# Fitting a helical minibinder to SH2 domain-containing protein 2A

This site on SH2 domain-containing protein 2A, from Passeriformes, posed a problem of mixed chemistry. Charged side chains lay close to aliphatic and aromatic ones, so a two-helix, 66-residue minibinder had to cover greasy surface without stranding polar groups away from water. All structures and binding effects described here came from calculation rather than experiment.

Target sequence: MDDERPLFSTFKPLGFWPAPASPSLPEDEERVALRARTRLWFEQTQAQRLGPEGELPSWFHGFISRREAEELLQDQPLGCFLVRFSESTVGFVLSYRGRDRCRHFVLDQQPDGRYVILGERSAHAELAQLLQHHSTAPVSPYQEFLTMPLPCTRVVLSPELELDDPVYSSSTRRDLQAENVYEQLPGDCS

Starting binder sequence: MSKVEEELFFTERYIYAVQELLMDVAYDIKNAKSSEDKKKFIEFYEILEEALKKLKEIEKELKKAQ

Here is the predicted structure of the unmutated complex.
């Protein structure tokens, strides 16, 4: 009888360890490169299967930050959720309004393409099925349910674009001229 | 990119993402409002640590193959 478990989790308790050191966020150049790679991965492997007939579901927000997701969800009912790209890896994050604060879970994809919340056992052929499943099965360990999608008004799919700057003598400006780097020409929210 | 290089890239980024989740769970352990919740969070933390250990073993093997 086979035992279906996530690739890298165990179900046996181990001794308690101290909290890990806080991980470093990527530098700005690495962040831009990671976003570009995420966009390519998404276009090549995910966009056609995220929703029916290749449409992007309303709960998909694309490139929004953890902080932006928290701001969007903080005043929403418990279990209100969205899916966004990870800032840390090439992949998706499920963000939802929990009882005490927003929760953020990496969504893993098994070699056969099925989706799973990292640390959960159930795997689902489509991301929408994963979300529907957790409307009636709690998200462990918090024992919380997904209740309603947060509709996206504007999906951010463009990696950060570098604007053409005038050539200056030997110096290159990378300062914070007020650029709306998340604004894109015709964004698509279904 | 070679297959090994691609797998190493994904593995290293995934390690980072798991470490972020471990930080979130550690915060929840510290701030748990009941002993029952704290126990559940510790159990989850241990699952994630074991996953991280396996990912780091994979990373080490991929670096050898590089």
């Amino acid at each position: 009888m086979d035992d279906e478990r996530p690739l890298f989790s165990t179900f046996k308790p181990l001794g308690f360890w101290p909290a890990p050191a806080s991980p470093s966020l990527p530098e700005d150049e690495e962040r831009v490169a990671l976003r570009a790679r995420t966009r390519l991965w998404f276009e090549q492997t995910q966009a056609q299967r995220l929703g029916p007939e290749g449409e992007l579901p309303s709960w998909f927000h694309g490139f929004i930050s953890r902080r932006e997701a928290e701001e969007l969800l903080q005043d929403q009912p418990l279990g209100c959720f969205l899916v966004r790209f990870s800032e840390s890896t090439v992949g998706f994050v499920l963000s939802y309004r929990g009882r005490d604060r927003c929760r953020h879970f990496v969504l893993d994809q098994q070699p056969d393409g099925r989706y799973v919340i990292l640390g959960e056992r159930s795997a689902h052929a489509e991301l929408a099925q994963l979300l529907q499943h957790h409307s009636t099965a709690p998200v462990s360990p918090y024992q919380e349910f997904l209740t309603m999608p947060l509709p996206c008004t504007r999906v951010v799919l463009s990696p950060e674009l570098e604007l053409d700057d005038p050539v200056y003598s030997s110096s290159t400006r990378r300062d914070l001229q007020a650029e709306n780097v998340y604004e894109q020409l015709p964004g698509d929210c279904s | 990119m070679s297959k090994v290089e691609e797998e190493l890239f994904f593995t290293e980024r995934y390690i980072y993402a798991v470490q972020e989740l471990l930080m979130d769970v550690a915060y929840d352990i510290k701030n748990a409002k009941s002993s029952e919740d704290k126990k559940k969070f510790i159990e989850f933390y241990e699952i994630l640590e074991e996953a991280l250990k396996k990912l780091k073993e994979i990373e080490k093997e991929l670096k050898k193959a590089q």

In the starting model, the binder's first helix ran from the target's Leu34 and Arg37, past Ser88 and Thr89, to Arg66, Arg101 and Arg103. Its second helix lay against the target's Phe8, Phe105, Leu118 and Pro141. Each variant carried one replacement and was compared with the template, the leading design at that point.

## 1. Alanine 17 to lysine

Changing alanine 17 to lysine, in the first helix, was predicted to diminish binding greatly. The alanine had nestled against the target's Thr89, whereas the lysine reached to Val106. The binder shifted, and its Glu20 lost a hydrogen bond to the target's Ser88. A long, charged side chain probably did not fit this close approach.

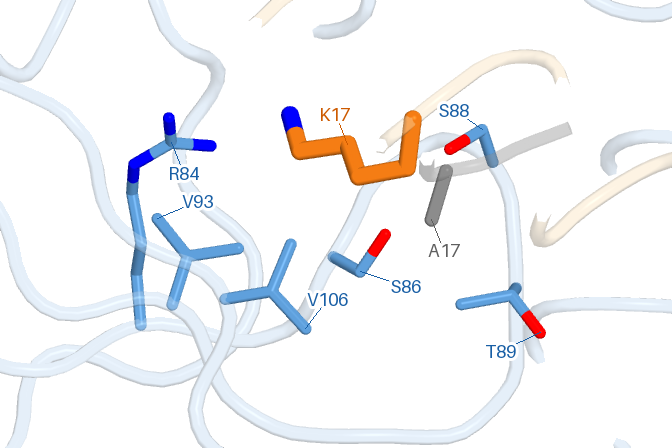
Alanine 17 (gray) to lysine (orange), with target residues including Ser88, Thr89 and Val106 in blue. Throughout, dashed lines are the polar contacts of just the one model drawn; some don't hold up in repeat predictions, and the text doesn't count them.

## 2. Phenylalanine 10 to tryptophan

The calculation disfavored phenylalanine 10 to tryptophan. This first-helix ring had only grazed the target's Thr89 and Val90, and the larger indole grazed Val90 alone. As the binder moved, its Ala17 gained the target's Val106 while its Tyr16 left Pro23. The extra bulk apparently found no useful surface.

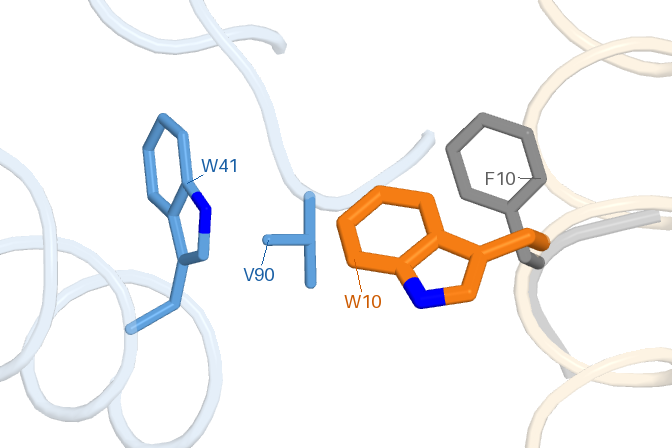
Phenylalanine 10 to tryptophan near the target's Trp41 and Val90, with the old binder laid onto the new pose.

## 3. Phenylalanine 41 to tyrosine

Phenylalanine 41 to tyrosine, in the second helix, was computed to be favorable, and this variant became the template. Both rings rested against the target's Pro141 and Tyr142, and the hydroxyl made no identified hydrogen bond. The benefit may have come from repositioning: the binder's Arg13 gained a salt bridge to the target's Glu30 and its Ile42 reached the target's Leu14, although its Tyr14 lost packing against Asp108.

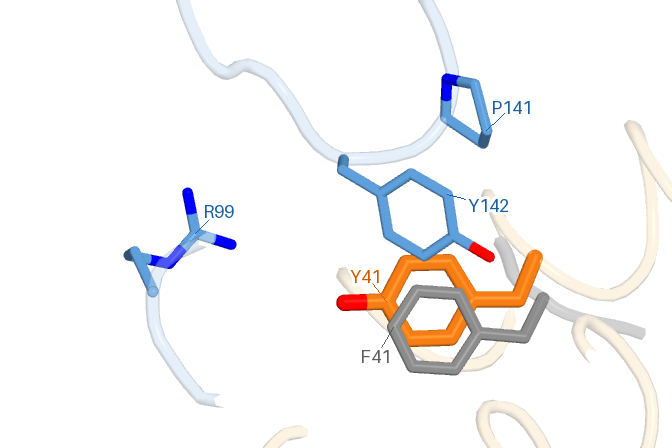
Phenylalanine 41 to tyrosine beside the target's Arg99, Pro141 and Tyr142.

## 4. Glutamate 49 to methionine

Predicted binding was essentially unchanged by glutamate 49 to methionine. The second-helix glutamate had formed a salt bridge with the target's Lys12, while methionine found no lasting partner. The binder's Ile42 also left the target's Leu14. Neither contact seemed important, perhaps because water competes well for exposed charges. The template was kept.

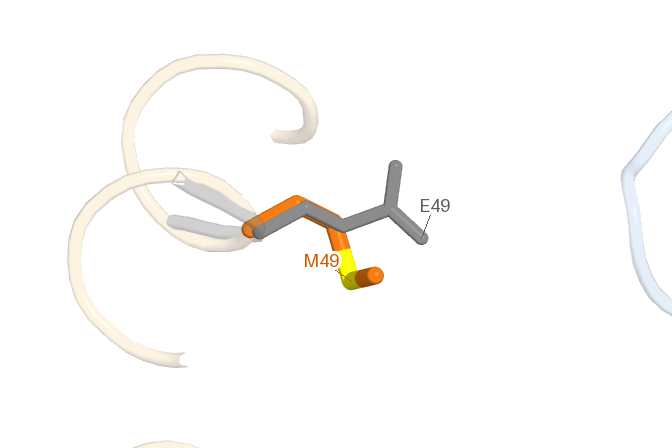
Glutamate 49 to methionine, with the old binder laid onto the new pose and no target residue close enough to draw.

## 5. Methionine 23 to glutamine

Methionine 23 to glutamine was computed to be neutral and was not adopted. The first-helix methionine had leaned on the target's Pro20 and Pro23, which the more polar glutamine did not steadily engage. The binder's Met1 also left the target's Arg37. This proline-rich stretch apparently contributed little through position 23.

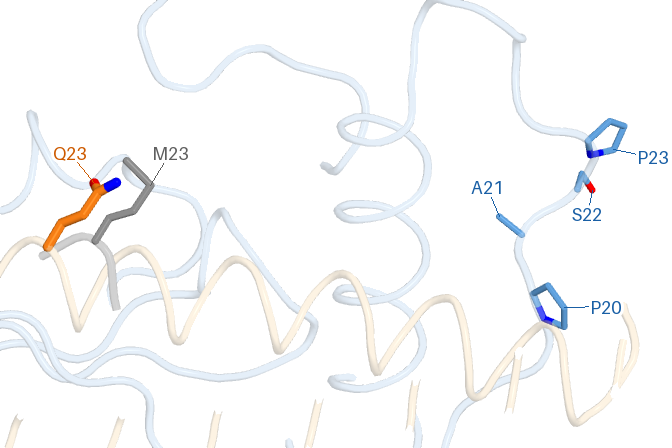
Methionine 23 to glutamine near the target's Pro20, Ala21, Ser22 and Pro23.

## 6. Tyrosine 27 to aspartate

Replacing tyrosine 27 with aspartate was predicted to diminish binding. The ring, late in the first helix, had lain against the target's Arg101, and aspartate formed a salt bridge with it instead. However, the binder moved, losing Asp24's backbone hydrogen bond to that arginine and Arg13's salt bridge to the target's Glu30. An aromatic face may have supported the arginine better than another acid could.

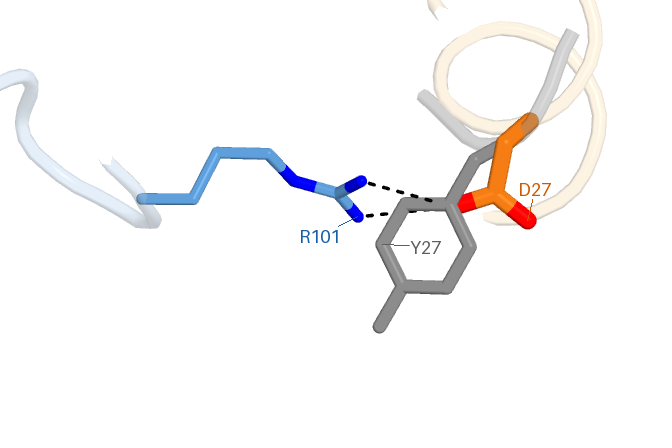
Tyrosine 27 to aspartate beside the target's Arg101.

## 7. Leucine 21 to tryptophan

Leucine 21 to tryptophan, midway along the first helix, was strongly disfavored by the calculation. In the template, leucine only skimmed the target's His104, Phe105 and Leu118. Tryptophan pressed against Phe105, Val106 and Leu118, but the binder's Arg13 lost packing with the target's Ser88, and its Phe44 left Gly119. The rigid indole probably filled this patch at the cost of displacing both helices.

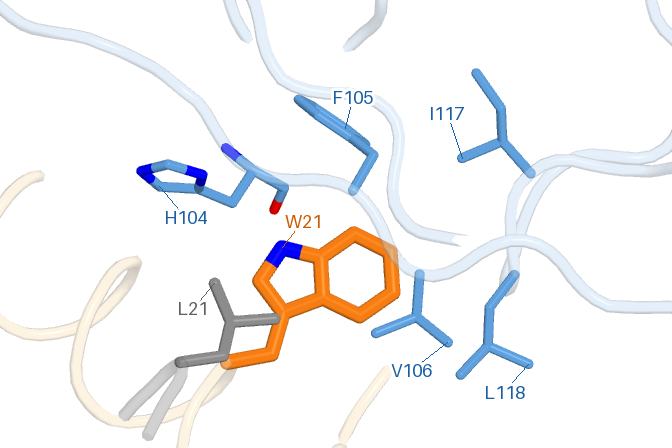
Leucine 21 to tryptophan among the target's His104, Phe105, Val106 and Leu118.

## 8. Arginine 13 to lysine

Although it conserved the charge, arginine 13 to lysine was computed to be highly unfavorable. From the first helix, arginine had paired with the target's Glu30, hydrogen-bonded to the Ser88 backbone and lain against Leu34, Ser88 and Thr89. Lysine kept only Thr89, which the binder's Ala17 no longer touched. The reach and multiple donors of the guanidinium group likely mattered more than charge alone.

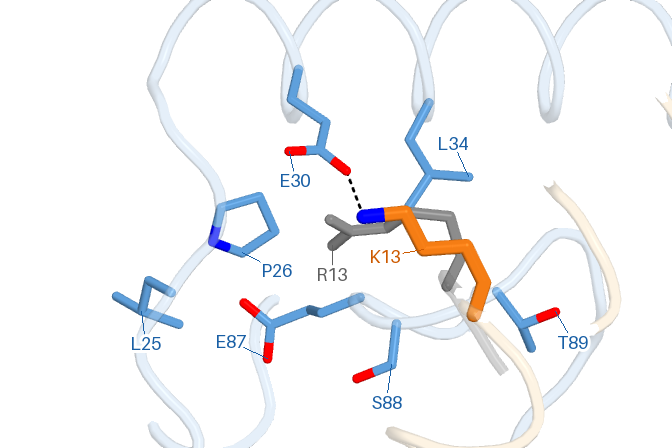
Arginine 13 to lysine near the target's Glu30, Leu34, Ser88 and Thr89.

## 9. Tyrosine 45 to tryptophan

Tyrosine 45 to tryptophan made little difference to predicted binding, so the template stayed. The second-helix tyrosine had touched the target's Trp17, whereas its replacement made no persistent contact. The binder's Phe10 picked up Trp17 in the adjusted pose, possibly offsetting the loss.

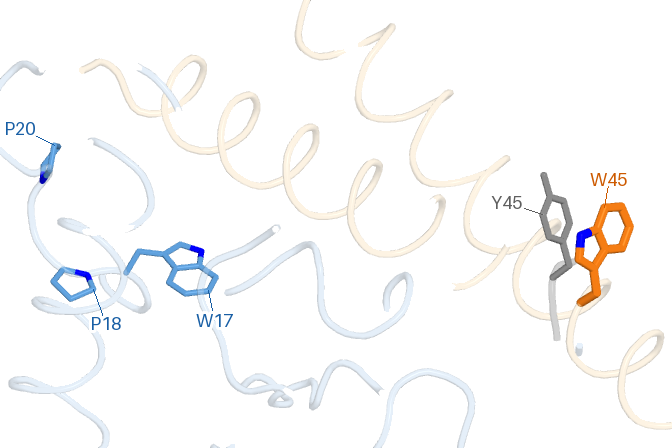
Tyrosine 45 to tryptophan near the target's Trp17, Pro18 and Pro20.

## 10. Aspartate 24 to glycine

Aspartate 24 to glycine was predicted to diminish binding sharply. Glycine kept the backbone hydrogen bond to the target's Arg101 but gave up the salt bridge to Arg66. The binder's Ala17 and Glu20 also lost the target's Thr89 and Ser88, respectively. The missing carboxylate was a likely cause, though glycine may also have loosened the first helix.

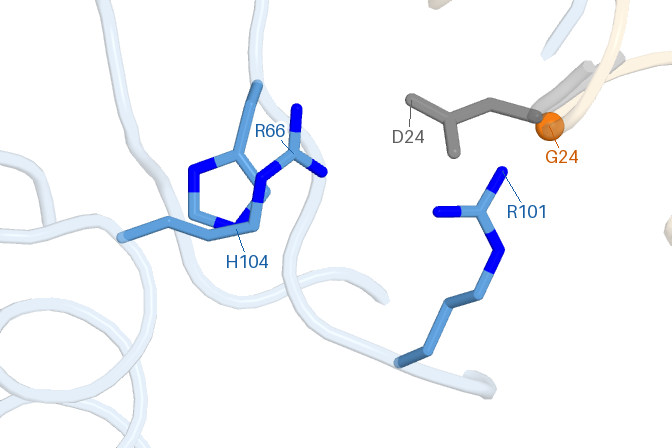
Aspartate 24 to glycine beside the target's Arg66, Arg101 and His104.

## 11. Arginine 13 to isoleucine

The calculation heavily disfavored arginine 13 to isoleucine. The branched side chain still touched the target's Ser88 and Thr89, but lost Leu34 and could supply neither the Glu30 salt bridge nor the hydrogen bond to Ser88. The binder's Met1 and Phe9 also left the target's Arg37. Together with the lysine variant, this suggested that the site needed arginine's combination of length and polar bonding.

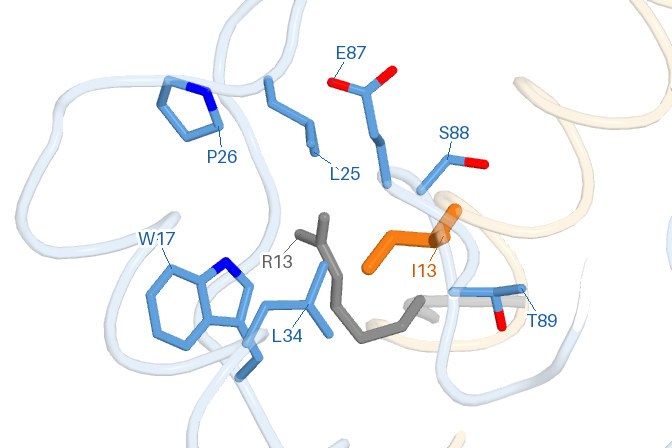
Arginine 13 to isoleucine near the target's Leu34, Glu87, Ser88 and Thr89.

## 12. Glutamate 6 to lysine

Glutamate 6 to lysine, early in the first helix, was computed to be very unfavorable. Glutamate had only brushed the target's Arg37, and lysine made no stable contact. The binder shifted, separating its Ala17 from the target's Thr89. Repulsion between lysine and Arg37 seemed a plausible reason for so large an effect.

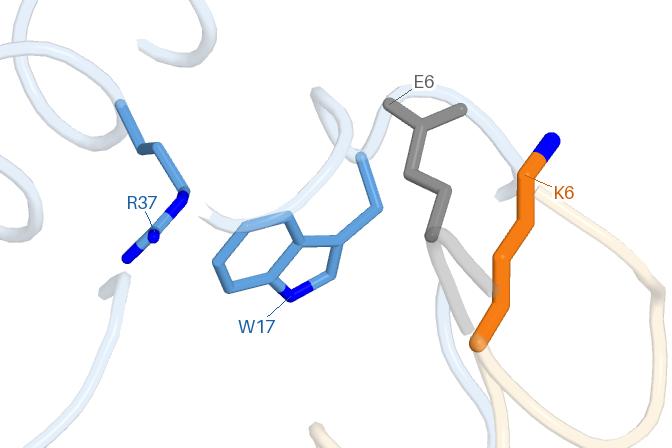
Glutamate 6 to lysine near the target's Trp17 and Arg37.

## 13. Glutamate 6 to alanine

Glutamate 6 to alanine left predicted binding about level and was not carried forward. Alanine brushed the target's Arg37 as glutamate had, though the binder's Leu48 slipped off the target's Leu118. Since removing the acid was tolerated, the lysine penalty probably came from introducing a long, positive side chain.

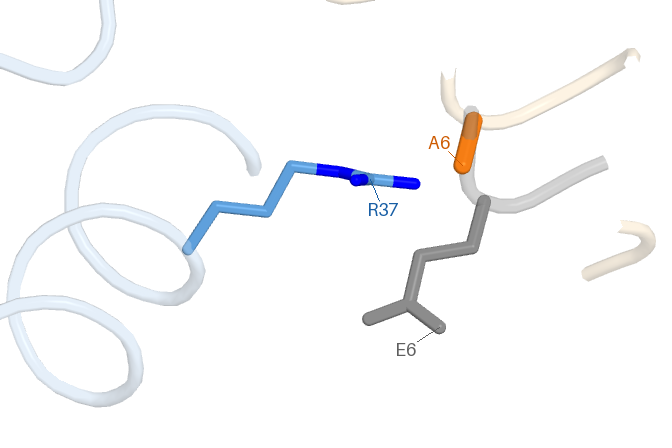
Glutamate 6 to alanine beside the target's Arg37.

## 14. Phenylalanine 10 to methionine

The calculation was largely indifferent to phenylalanine 10 to methionine, and the template was retained. By this stage the ring lay against the target's Arg37 and Val90, and methionine kept only Val90. A flexible hydrophobic chain apparently sufficed where the bulkier tryptophan had fared poorly, although that variant came from the earlier template.

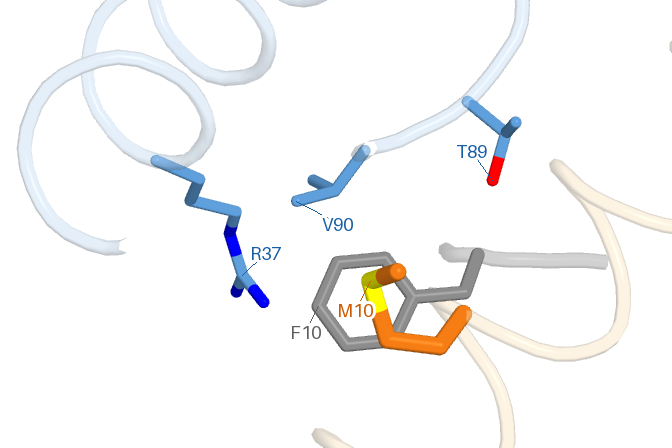
Phenylalanine 10 to methionine near the target's Arg37, Thr89 and Val90.

## 15. Phenylalanine 9 to methionine

Phenylalanine 9 to methionine was predicted to diminish binding substantially. This first-helix ring had spanned the target's Leu34 and Arg37, while methionine held only Arg37. The binder's Tyr14 gained the target's Leu118, but its Met1, Phe10 and Ala17 lost Arg37, Val90 and Thr89, respectively. The broad ring may have helped seat this end of the helix.

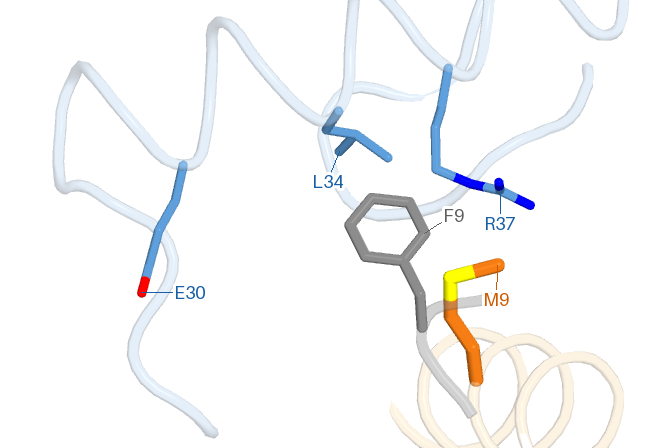
Phenylalanine 9 to methionine beside the target's Glu30, Leu34 and Arg37.

## 16. Aspartate 28 to glycine

Aspartate 28 to glycine was computed to be severely unfavorable. Near the end of the first helix, aspartate had formed salt bridges with the target's Arg101 and Arg103, and had both touched and hydrogen-bonded to Tyr142. The variant could not be placed reliably on the target, so its contacts were unknown. Removing the carboxylate presumably dismantled this polar anchor.

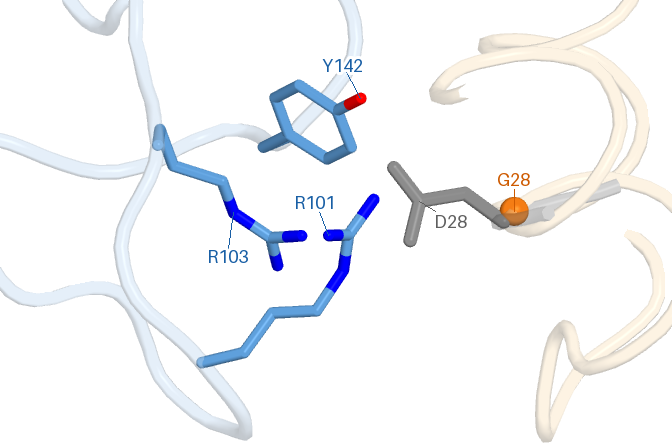
Aspartate 28 to glycine, laid onto the template's pose beside the target's Arg101, Arg103 and Tyr142.

## 17. Aspartate 28 to histidine

Aspartate 28 to histidine was also strongly disfavored by the calculation. Again, no trustworthy binding arrangement emerged. Histidine can form hydrogen bonds, but it is larger than aspartate and offers no negative charge to the target's Arg101 and Arg103. The two variants together pointed to a need for the acid itself.

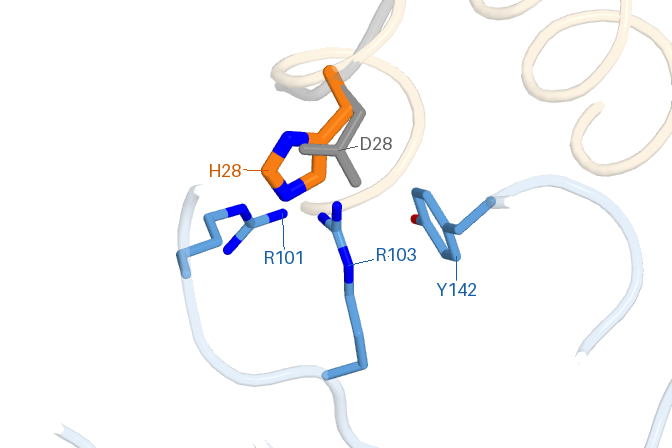
Aspartate 28 to histidine, laid onto the template's pose beside the target's Arg101, Arg103 and Tyr142.

## 18. Leucine 21 to methionine

Leucine 21 to methionine was predicted to boost binding, and the replacement was kept. Where leucine had made glancing contact, methionine settled against the target's Phe105, Val106 and Leu118. The binder's Asp24 gained a salt bridge to the target's Arg101 and its Ile47 reached Gly119, while its Phe10 and Ile42 left Val90 and Leu14. Tryptophan had reached the same residues as methionine, so the advantage probably lay in a slender, flexible chain that filled the space without crowding.

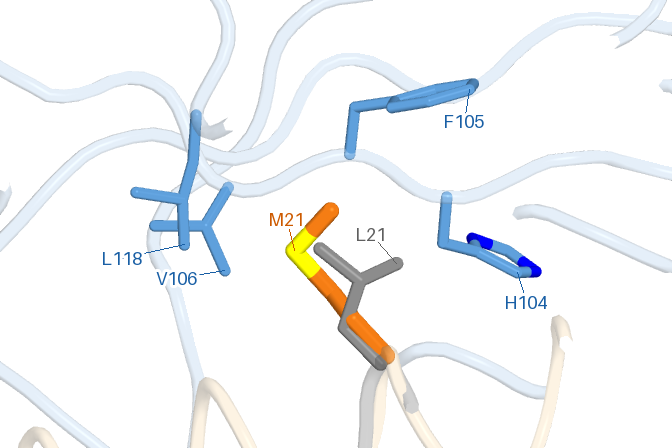
Leucine 21 to methionine among the target's His104, Phe105, Val106 and Leu118.

## What this target wants from a binder

The best design combined phenylalanine 41 to tyrosine with leucine 21 to methionine. Its interface was modelled with confidence, and the calculation favored it by a wide margin over the starting binder.

Final binder sequence: MSKVEEELFFTERYIYAVQEMLMDVAYDIKNAKSSEDKKKYIEFYEILEEALKKLKEIEKELKKAQ

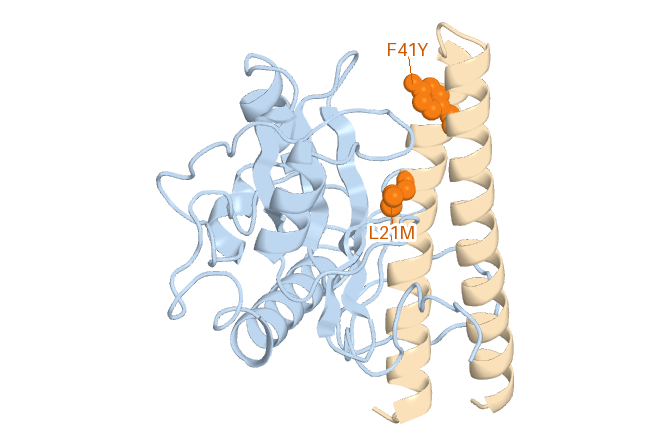
The final complex, with the target in pale blue, the binder in pale orange and the side chains that differ from the start as orange spheres.

The predictions favored aspartates at binder positions 24 and 28, facing the target's Arg66, Arg101 and Arg103, with tyrosine at 27 alongside Arg101. They favored methionine at 21 for the target's Phe105, Val106 and Leu118, and tyrosine at 41 against Pro141 and Tyr142. The binder's Tyr14, Phe44 and Leu48 also lined the final interface but were never varied.

Earlier in the first helix, the predictions favored small alanine at 17 against the target's Thr89, arginine at 13 beside Ser88 and Thr89, and phenylalanine at 9. The explanations for the last two remained tentative, because neither Arg13's polar bonds nor Phe9's contacts appeared in the final model. Binder positions 23, 45 and 49 tolerated the replacements tried, as did 6 with alanine and 10 with methionine.

The calculations argued against lysine at 6 or 17, tryptophan at 10 or 21, aspartate at 27, and giving up Phe9, Arg13, Asp24 or Asp28. A new salt bridge or a larger contact surface was not enough by itself: the favored replacements were modest ones that left the acidic anchors in place.